Mutations in a nanobody directed at a DUF1828 domain-containing protein

The binder covers one face of a helix, a neighbouring strand and the short helical turn that follows it on the target, a DUF1828 domain-containing protein from the Bacteroidota/Chlorobiota group. Charged and polar side chains line the helix, and hydrophobic ones lie between it and the strand. All structures and outcomes here come from computed predictions of the interface, not from measurement.

Target: MKSKASWVELYRNKKGVIYQCENTHKFIVEFGGTTTFFTFQQFKDFGRVIAQINLNVMLERIERAFDVEIIYLPQNDQIYQLEVCEVYYLKDLLAGAKAFLELNSLLHELAISAFETENCSIA

Starting nanobody: QVQLVESGGGLVQPGGSLRLSCAASGSIFIINIMGWYRQAPGEQRESVASMASDGDADYADSVKGRFTISRDNAKNTVALQMNSLKPEDTAVYYCHALLYVRGSLTDYWGQGTQVTVSS

A model of the two together, with the target as the first chain:
Amino acid sequence: MKSKASWVELYRNKKGVIYQCENTHKFIVEFGGTTTFFTFQQFKDFGRVIAQINLNVMLERIERAFDVEIIYLPQNDQIYQLEVCEVYYLKDLLAGAKAFLELNSLLHELAISAFETENCSIA
Amino acid sequence: QVQLVESGGGLVQPGGSLRLSCAASGSIFIINIMGWYRQAPGEQRESVASMASDGDADYADSVKGRFTISRDNAKNTVALQMNSLKPEDTAVYYCHALLYVRGSLTDYWGQGTQVTVSS
Repeated sequence: MKSKASWVELYRNKKGVIYQCENTHKFIVEFGGTTTFFTFQQFKDFGRVIAQINLNVMLERIERAFDVEIIYLPQNDQIYQLEVCEVYYLKDLLAGAKAFLELNSLLHELAISAFETENCSIA
Repeated sequence: QVQLVESGGGLVQPGGSLRLSCAASGSIFIINIMGWYRQAPGEQRESVASMASDGDADYADSVKGRFTISRDNAKNTVALQMNSLKPEDTAVYYCHALLYVRGSLTDYWGQGTQVTVSS
């Protein structure tokens, strides 16, 4: 029996949600009716690659009657077939989760040194 | 078909330095992510450092400040400068490339090069 109680939500939008499992530390991406599991490094790499997809280039291709992007992940046994708007939301989902992780890391650091940062910001 | 060739491994004393190099052939595209993994005996393969084609670099916590990754996009090469080496860094180091072409996100791996840090 799997329990979602061990999955901490990182970010959600209209098309999907990303969790991190507290027990395994794996990332869970629910998007487009599919669920994909990533190691931390795979998740970072996936986000970096998806961020590089140029939506303006995709919009130009759509005018040529090709209106889906194929994103095949052999290592994760996953294939996405995404329209431009879905690629937009996938980019947003991955960027939002990354920002959430970075913010949590920053808040941990700031809990230790928040006093020093405020004193230096008078300028 | 992308092929990765590593070089630069060897035996070094603690505190020493090594430079690993890896060249990718078989791709006319700039590889999206190039980097290094390592595997010590009895352990799982772990990421050491990686760099995206835009220069964004990422390091394992255990090597930050000691290792520096660099790449040449035109040649599809990646290098790892390893300074202040410790016995814990002993492992087989594998070049890794991640390429997104024609909708496929594909991993490629080198054969590995041994790095041994011992007195």

Numbering is sequential along each chain rather than by an antibody scheme. Each step mutates the running best, initially the starting nanobody, whose binding loops are CDR1, CDR2 and CDR3.

1. p.Tyr100Gly + p.Leu105Ile + p.Asp107Tyr alters CDR3. Binder Tyr100 lies against target Val49, Ile53 and Ile71 and hydrogen-bonds to Glu69 and the Ile70 backbone. Binder Leu105 touches target Val49 and Leu73 and pairs backbones with Tyr72, while binder Asp107 meets target Gln75. Computed binding goes down sharply. No reliable complex is predicted, plausibly because glycine removes a ring spanning helix and strand.

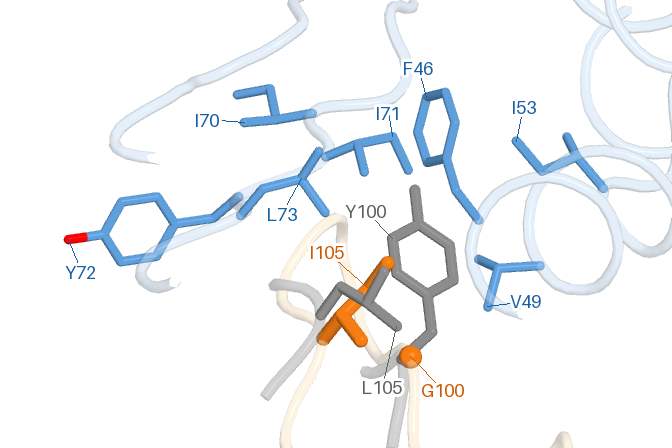
The sites of p.Leu105Ile and p.Tyr100Gly, with old side chains gray, new ones orange and target residues, including Val49, Ile71 and Leu73, blue. The close-ups each come from a single predicted structure, whose polar contacts are dashed; only those that persist from model to model count as bonds in the text.

2. p.Asp58Ser + p.Asp107Ser removes two binder carboxylates, the first salt-bridged to target Lys44 and the second resting on target Gln75. The pair is predicted to be harmful. The binder's placement becomes uncertain, and losing the Lys44 contact may contribute.

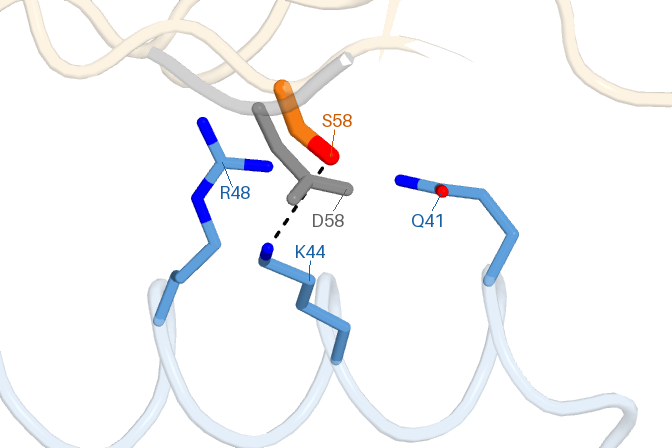
p.Asp58Ser beside target Gln41, Lys44 and Arg48.

3. p.Tyr100Trp + p.Gly103Leu + p.Ser104Gly enlarges the spanning ring and changes two residues that meet target Tyr72, binder Gly103 through a backbone hydrogen bond and Ser104 through packing. Computed binding goes down steeply. With no dependable model of the complex, a poor fit for the bulkier indole is only one possibility.

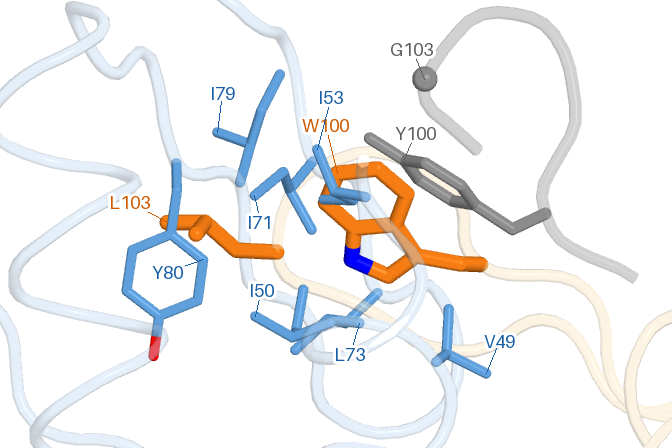
p.Tyr100Trp and p.Gly103Leu, overlaid on the earlier pose, near target Val49, Ile53 and Ile71.

4. p.Ile30Ser + p.Val101Tyr + p.Gly103Arg changes two residues without lasting target contacts and the glycine paired with target Tyr72. The step is predicted to be harmful. Binder Arg103 keeps the backbone bond, touches target Ile70 and forms a salt bridge with Glu69, but approaches target Arg61. Repulsion between the arginines may outweigh the gains.

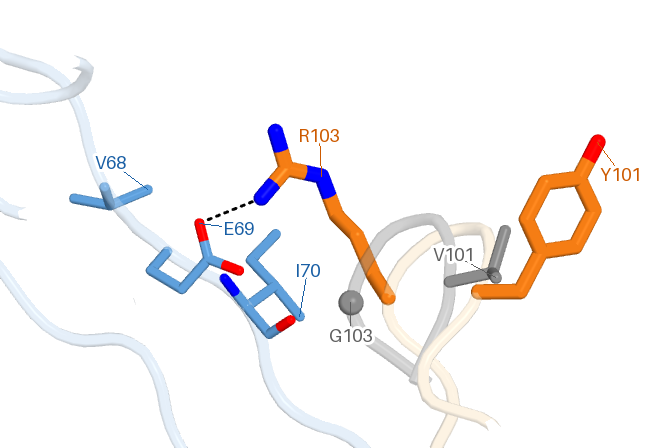
p.Gly103Arg and p.Val101Tyr with target Val68, Glu69 and Ile70.

5. In p.Asp54Ser + p.Asp56Trp + p.His96Tyr, binder Asp56 holds target Arg48 by a salt bridge and a backbone hydrogen bond, whereas Asp54 and His96 only graze target Gln52 and Asp45, respectively. Computed binding goes down by a wide margin. No clear binding mode emerges, perhaps because Arg48 loses its charge partner.

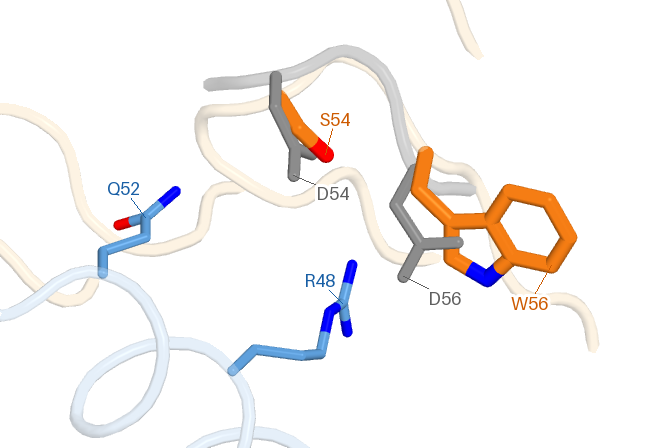
p.Asp56Trp and p.Asp54Ser, overlaid on the earlier pose, with target Arg48 and Gln52.

6. p.Ile31Pro + p.Ser104Val replaces a CDR1 residue with no persistent contact and the serine lying on target Tyr72. Computed binding goes up, and this variant becomes the running best. Binder Val104 reaches both target Tyr72 and Pro74, while binder Pro31 gains no stable contact and Ser50 loses its hydrogen bond to target Gln41. Valine probably suits the two rings better than a hydroxyl does, though proline could also help by stiffening CDR1.

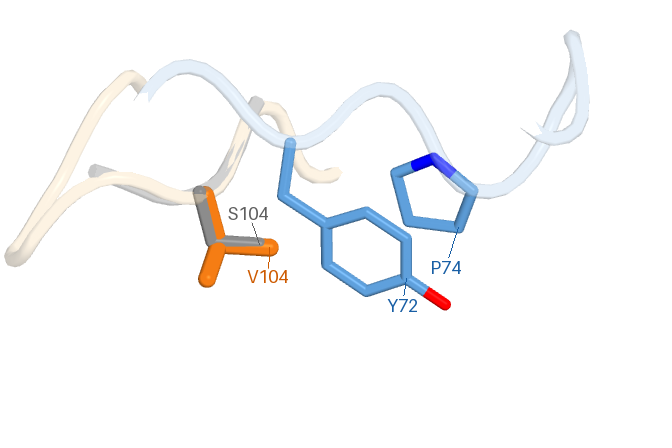
p.Ser104Val beside target Tyr72 and Pro74.

7. p.Ser53Ile + p.Asp58Gln changes the CDR2 residues that hydrogen-bond to target Gln52 and form the salt bridge with Lys44. The combination is predicted to be strongly harmful. Binder Ile53 now leans on target Gln52, binder Gln58 hydrogen-bonds to target Lys44 and touches Arg48, and the binder's framework Ser47 loses its hydrogen bond to target Gln41. Weakening several polar links together may be the cost.

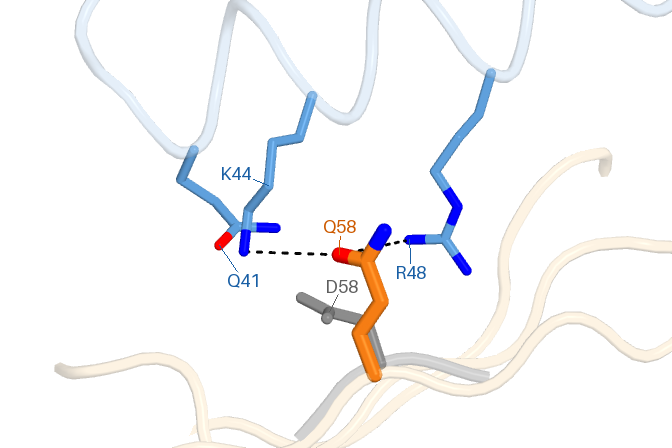
p.Asp58Gln among target Gln41, Lys44 and Arg48.

8. p.Phe29Ser + p.Ser53Ile again replaces the serine bonded to target Gln52, now alongside a phenylalanine with no regular target contact. The step is predicted to be harmless but brings no clear gain, so it is not kept. Binder Ile53 packs against target Gln52, suggesting that this hydrogen bond is dispensable.

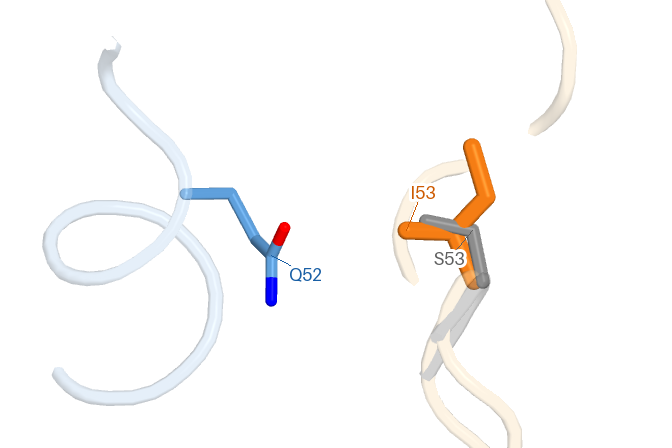
p.Ser53Ile next to target Gln52.

9. p.Asn32Lys + p.Ser53Ala + p.Asp58Val replaces both hydrogen-bond partners of target Gln52 and the charge partner of Lys44. Binder Asn32 also touches target Val49. Computed binding goes down sharply, and the binder cannot be placed reliably. Valine offers target Lys44 no polar group, and the added lysine may be unwelcome near target Arg48.

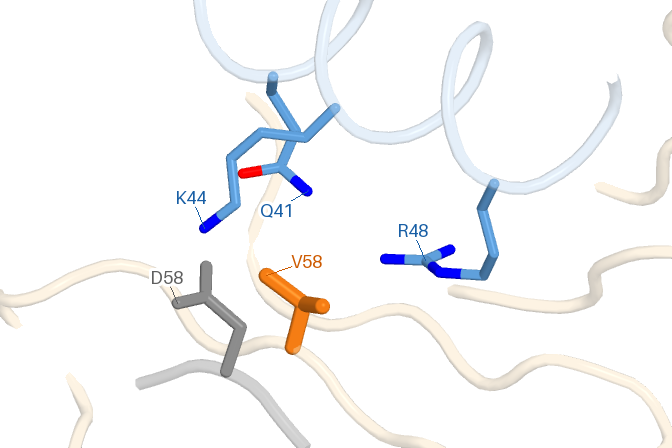
p.Asp58Val with target Gln41, Lys44 and Arg48.

10. p.Ser50Leu + p.Tyr100Ser + p.Gly103Tyr changes the serine hydrogen-bonded to target Arg48, the ring spanning helix and strand, and the glycine paired with target Tyr72. The set is predicted to be very harmful. No trustworthy complex results, and either crowding near Arg48 or loss of the ring could be responsible.

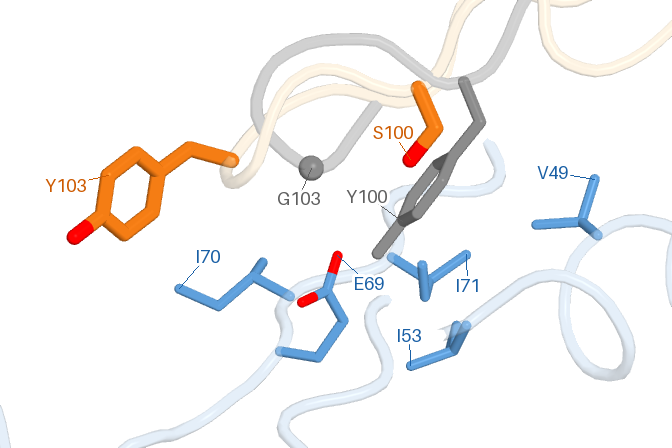
p.Tyr100Ser and p.Gly103Tyr near target Val49, Ile53, Glu69 and Ile71.

11. p.Ser50Gly + p.Tyr100Leu + p.Val104Trp revisits the same serine and tyrosine, plus the valine on target Tyr72 and Pro74. Computed binding goes down greatly. Binder Leu100 retains only target Val49, Trp104 only target Tyr72, and Gly50 just brushes target Arg48. Binder Asp58 gains packing and a salt bridge with that arginine, apparently too little to offset the lost packing and hydrogen bonds.

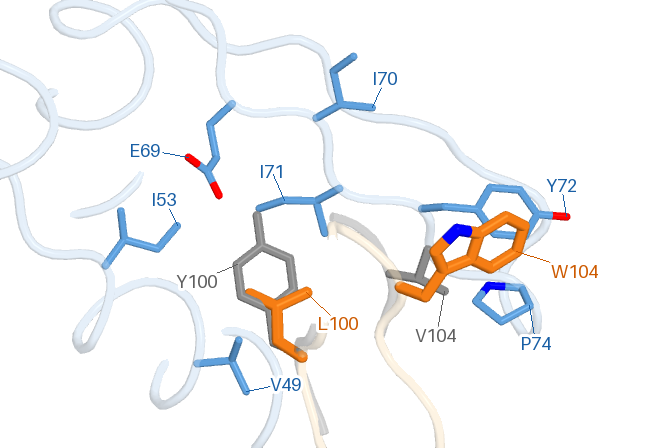
p.Tyr100Leu and p.Val104Trp with target Val49, Glu69, Tyr72 and Pro74.

12. p.Asp58Glu + p.Leu98Phe + p.Tyr100Gly lengthens the partner of target Lys44, enlarges the leucine against target Asp45 and removes the ring over target Val49, Ile53, Glu69 and Ile71. The step is predicted to be severely harmful. The new contacts are uncertain, but the missing ring is again a plausible cause.

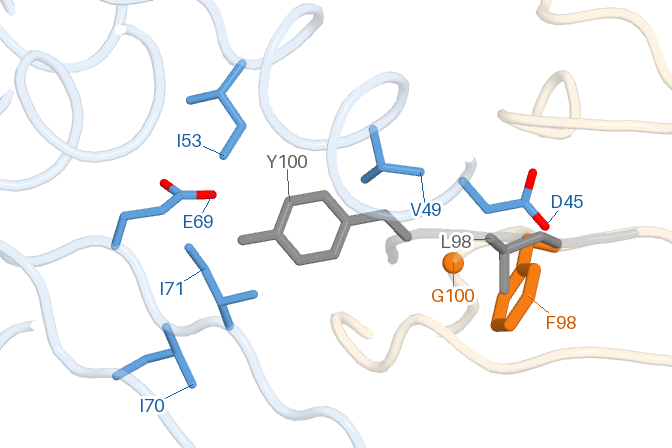
p.Tyr100Gly and p.Leu98Phe, overlaid on the earlier pose, near target Asp45, Val49 and Ile71.

13. p.Asn32Leu + p.Ser50Val + p.Tyr100Leu puts aliphatic groups in place of side chains that hydrogen-bond to target Gln52, Arg48 and Glu69, respectively. Computed binding goes down steeply, with no well-defined complex. None of the replacements can make those bonds, which may explain the drop.

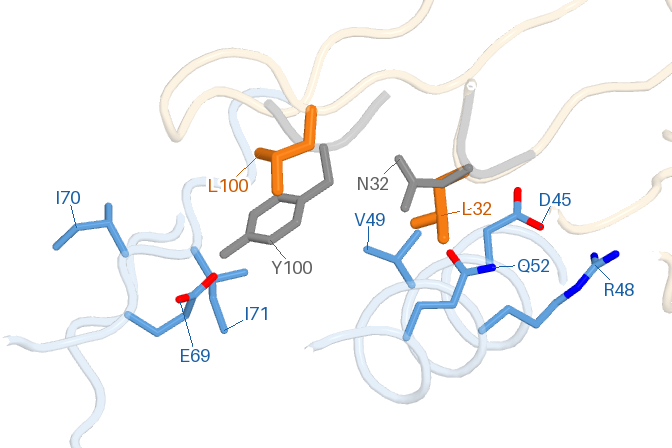
p.Tyr100Leu and p.Asn32Leu, overlaid on the earlier pose, with target Val49, Gln52 and Glu69.

14. p.Ile33Val + p.Ser50Glu + p.Ser53Glu trims the isoleucine against target Asp45 and Arg48 and replaces the serines bonded to target Arg48 and Gln52. These mutations are predicted to be strongly harmful together. The binding mode is unresolved. Although glutamate complements arginine in charge, it may be too long for binder position 50.

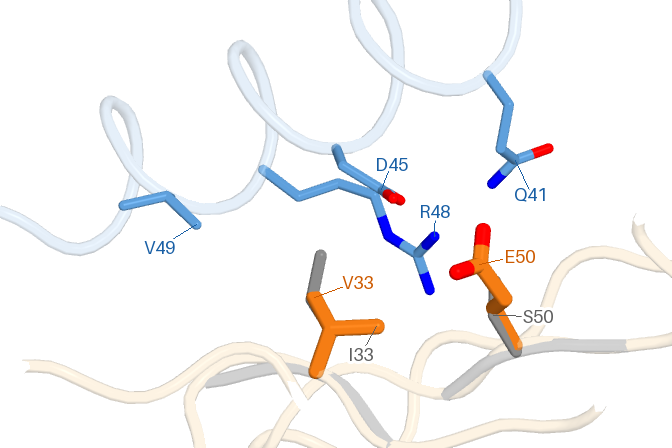
p.Ser50Glu and p.Ile33Val, overlaid on the earlier pose, beside target Gln41, Asp45 and Arg48.

15. p.Asp58Gln + p.Val101Glu + p.Leu105Phe changes the charge partner of target Lys44, a valine without sustained contact, and the leucine on target Val49 and Leu73. The step is predicted to be helpful, and all three mutations enter the running best. Binder Phe105 keeps the leucine's contacts, including the backbone bond to target Tyr72, and adds target Phe46 and Ile71. Binder Gln58 hydrogen-bonds to target Lys44 and touches Arg48, binder Ile33 gains target Val49, and binder Glu101 finds no steady partner. Fuller packing between helix and strand is a likely reason, although no variant isolates it.

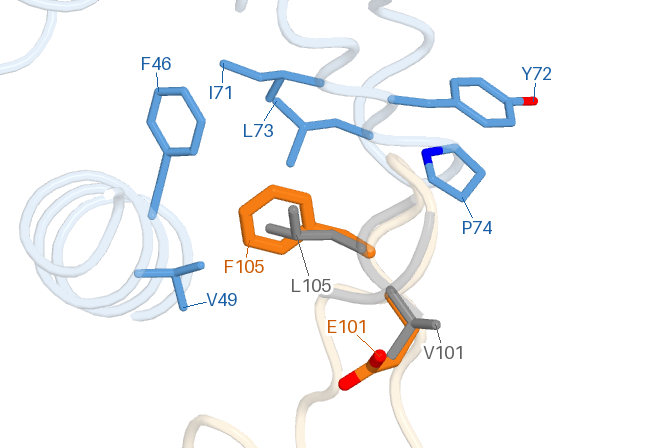
p.Leu105Phe and p.Val101Glu with target Phe46, Val49, Ile71 and Leu73.

16. p.Ser50Gly + p.Met51Ile + p.Phe105Trp changes the serine bonded to target Arg48, a methionine that skims the same arginine, and the new phenyl ring between helix and strand. Computed binding goes down sharply, leaving no credible placement. Tryptophan may overfill the space, or the lost serine hydroxyl may matter.

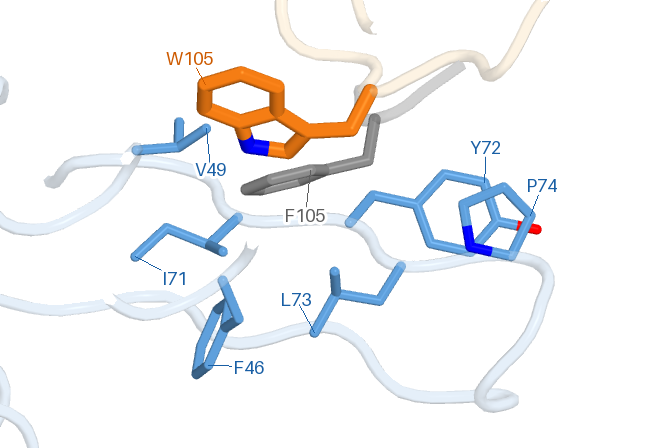
p.Phe105Trp, overlaid on the earlier pose, among target Phe46, Val49, Ile71 and Leu73.

17. p.Ile30Ser + p.Ser53Ile + p.Arg102Gly replaces two residues lacking stable contacts and the serine bonded to target Gln52. Computed binding goes up, and the three mutations are kept. Binder Ser30 and Gly102 still have no lasting contacts, Ile53 only grazes target Gln52, and binder Asn32 loses its hydrogen bond to that residue. The contacts do not explain the gain.

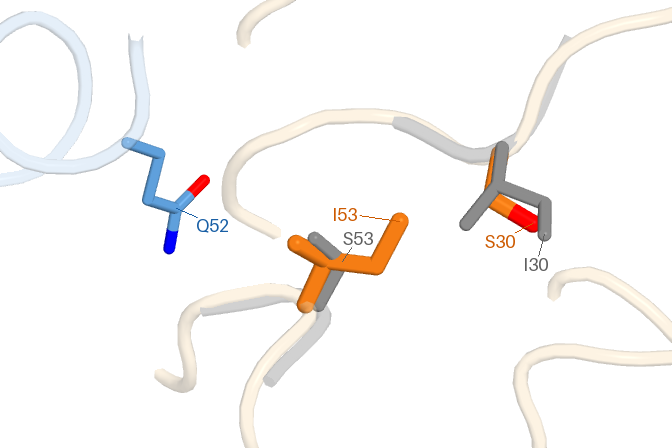
p.Ser53Ile and p.Ile30Ser with target Gln52.

The best design overall combines steps 6, 15 and 17. Its interface is modelled with confidence, and its computed binding is far above that of the start.

Final nanobody: QVQLVESGGGLVQPGGSLRLSCAASGSIFSPNIMGWYRQAPGEQRESVASMAIDGDAQYADSVKGRFTISRDNAKNTVALQMNSLKPEDTAVYYCHALLYEGGVFTDYWGQGTQVTVSS

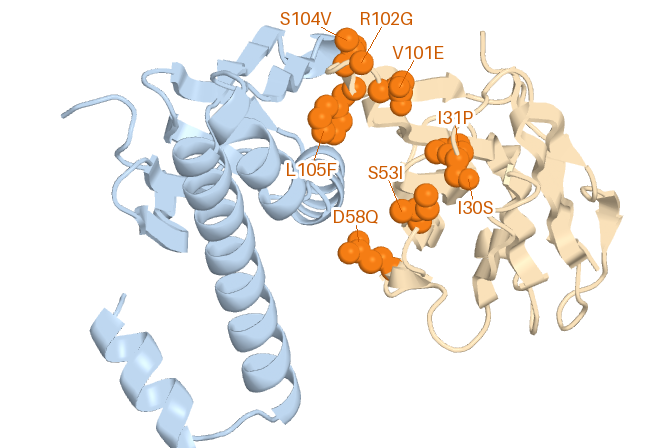
The final complex, with the target pale blue, the binder pale orange and side chains that differ from the start as orange spheres.

Between the target's helix and strand, the predictions favor two binder aromatics: Tyr100, whose ring covers target Val49, Ile53 and Ile71 and which hydrogen-bonds to Glu69 and Ile70, and Phe105, which reaches target Phe46, Val49, Ile71 and Leu73. They also favor backbone pairing of binder Gly103 and Phe105 with target Tyr72, and a compact hydrophobic residue at binder position 104 over target Tyr72 and Pro74.

Along the helix, the favored design meets target Arg48 with the small polar Ser50 and acidic Asp56, and covers target Asp45 with the aliphatic Ile33 and Leu98. Binder position 58 supplies a polar partner for target Lys44, but context matters: Gln58 and Ile53 are predicted to be strongly harmful together in step 7, yet both appear in the final binder.

The predictions argue against replacing binder Tyr100 or Ser50, since every such step sharply lowers computed binding, although always alongside other mutations. More tentatively, they disfavor losing binder Asp56, adding bulk or positive charge at position 103, and placing tryptophan at 104 or 105.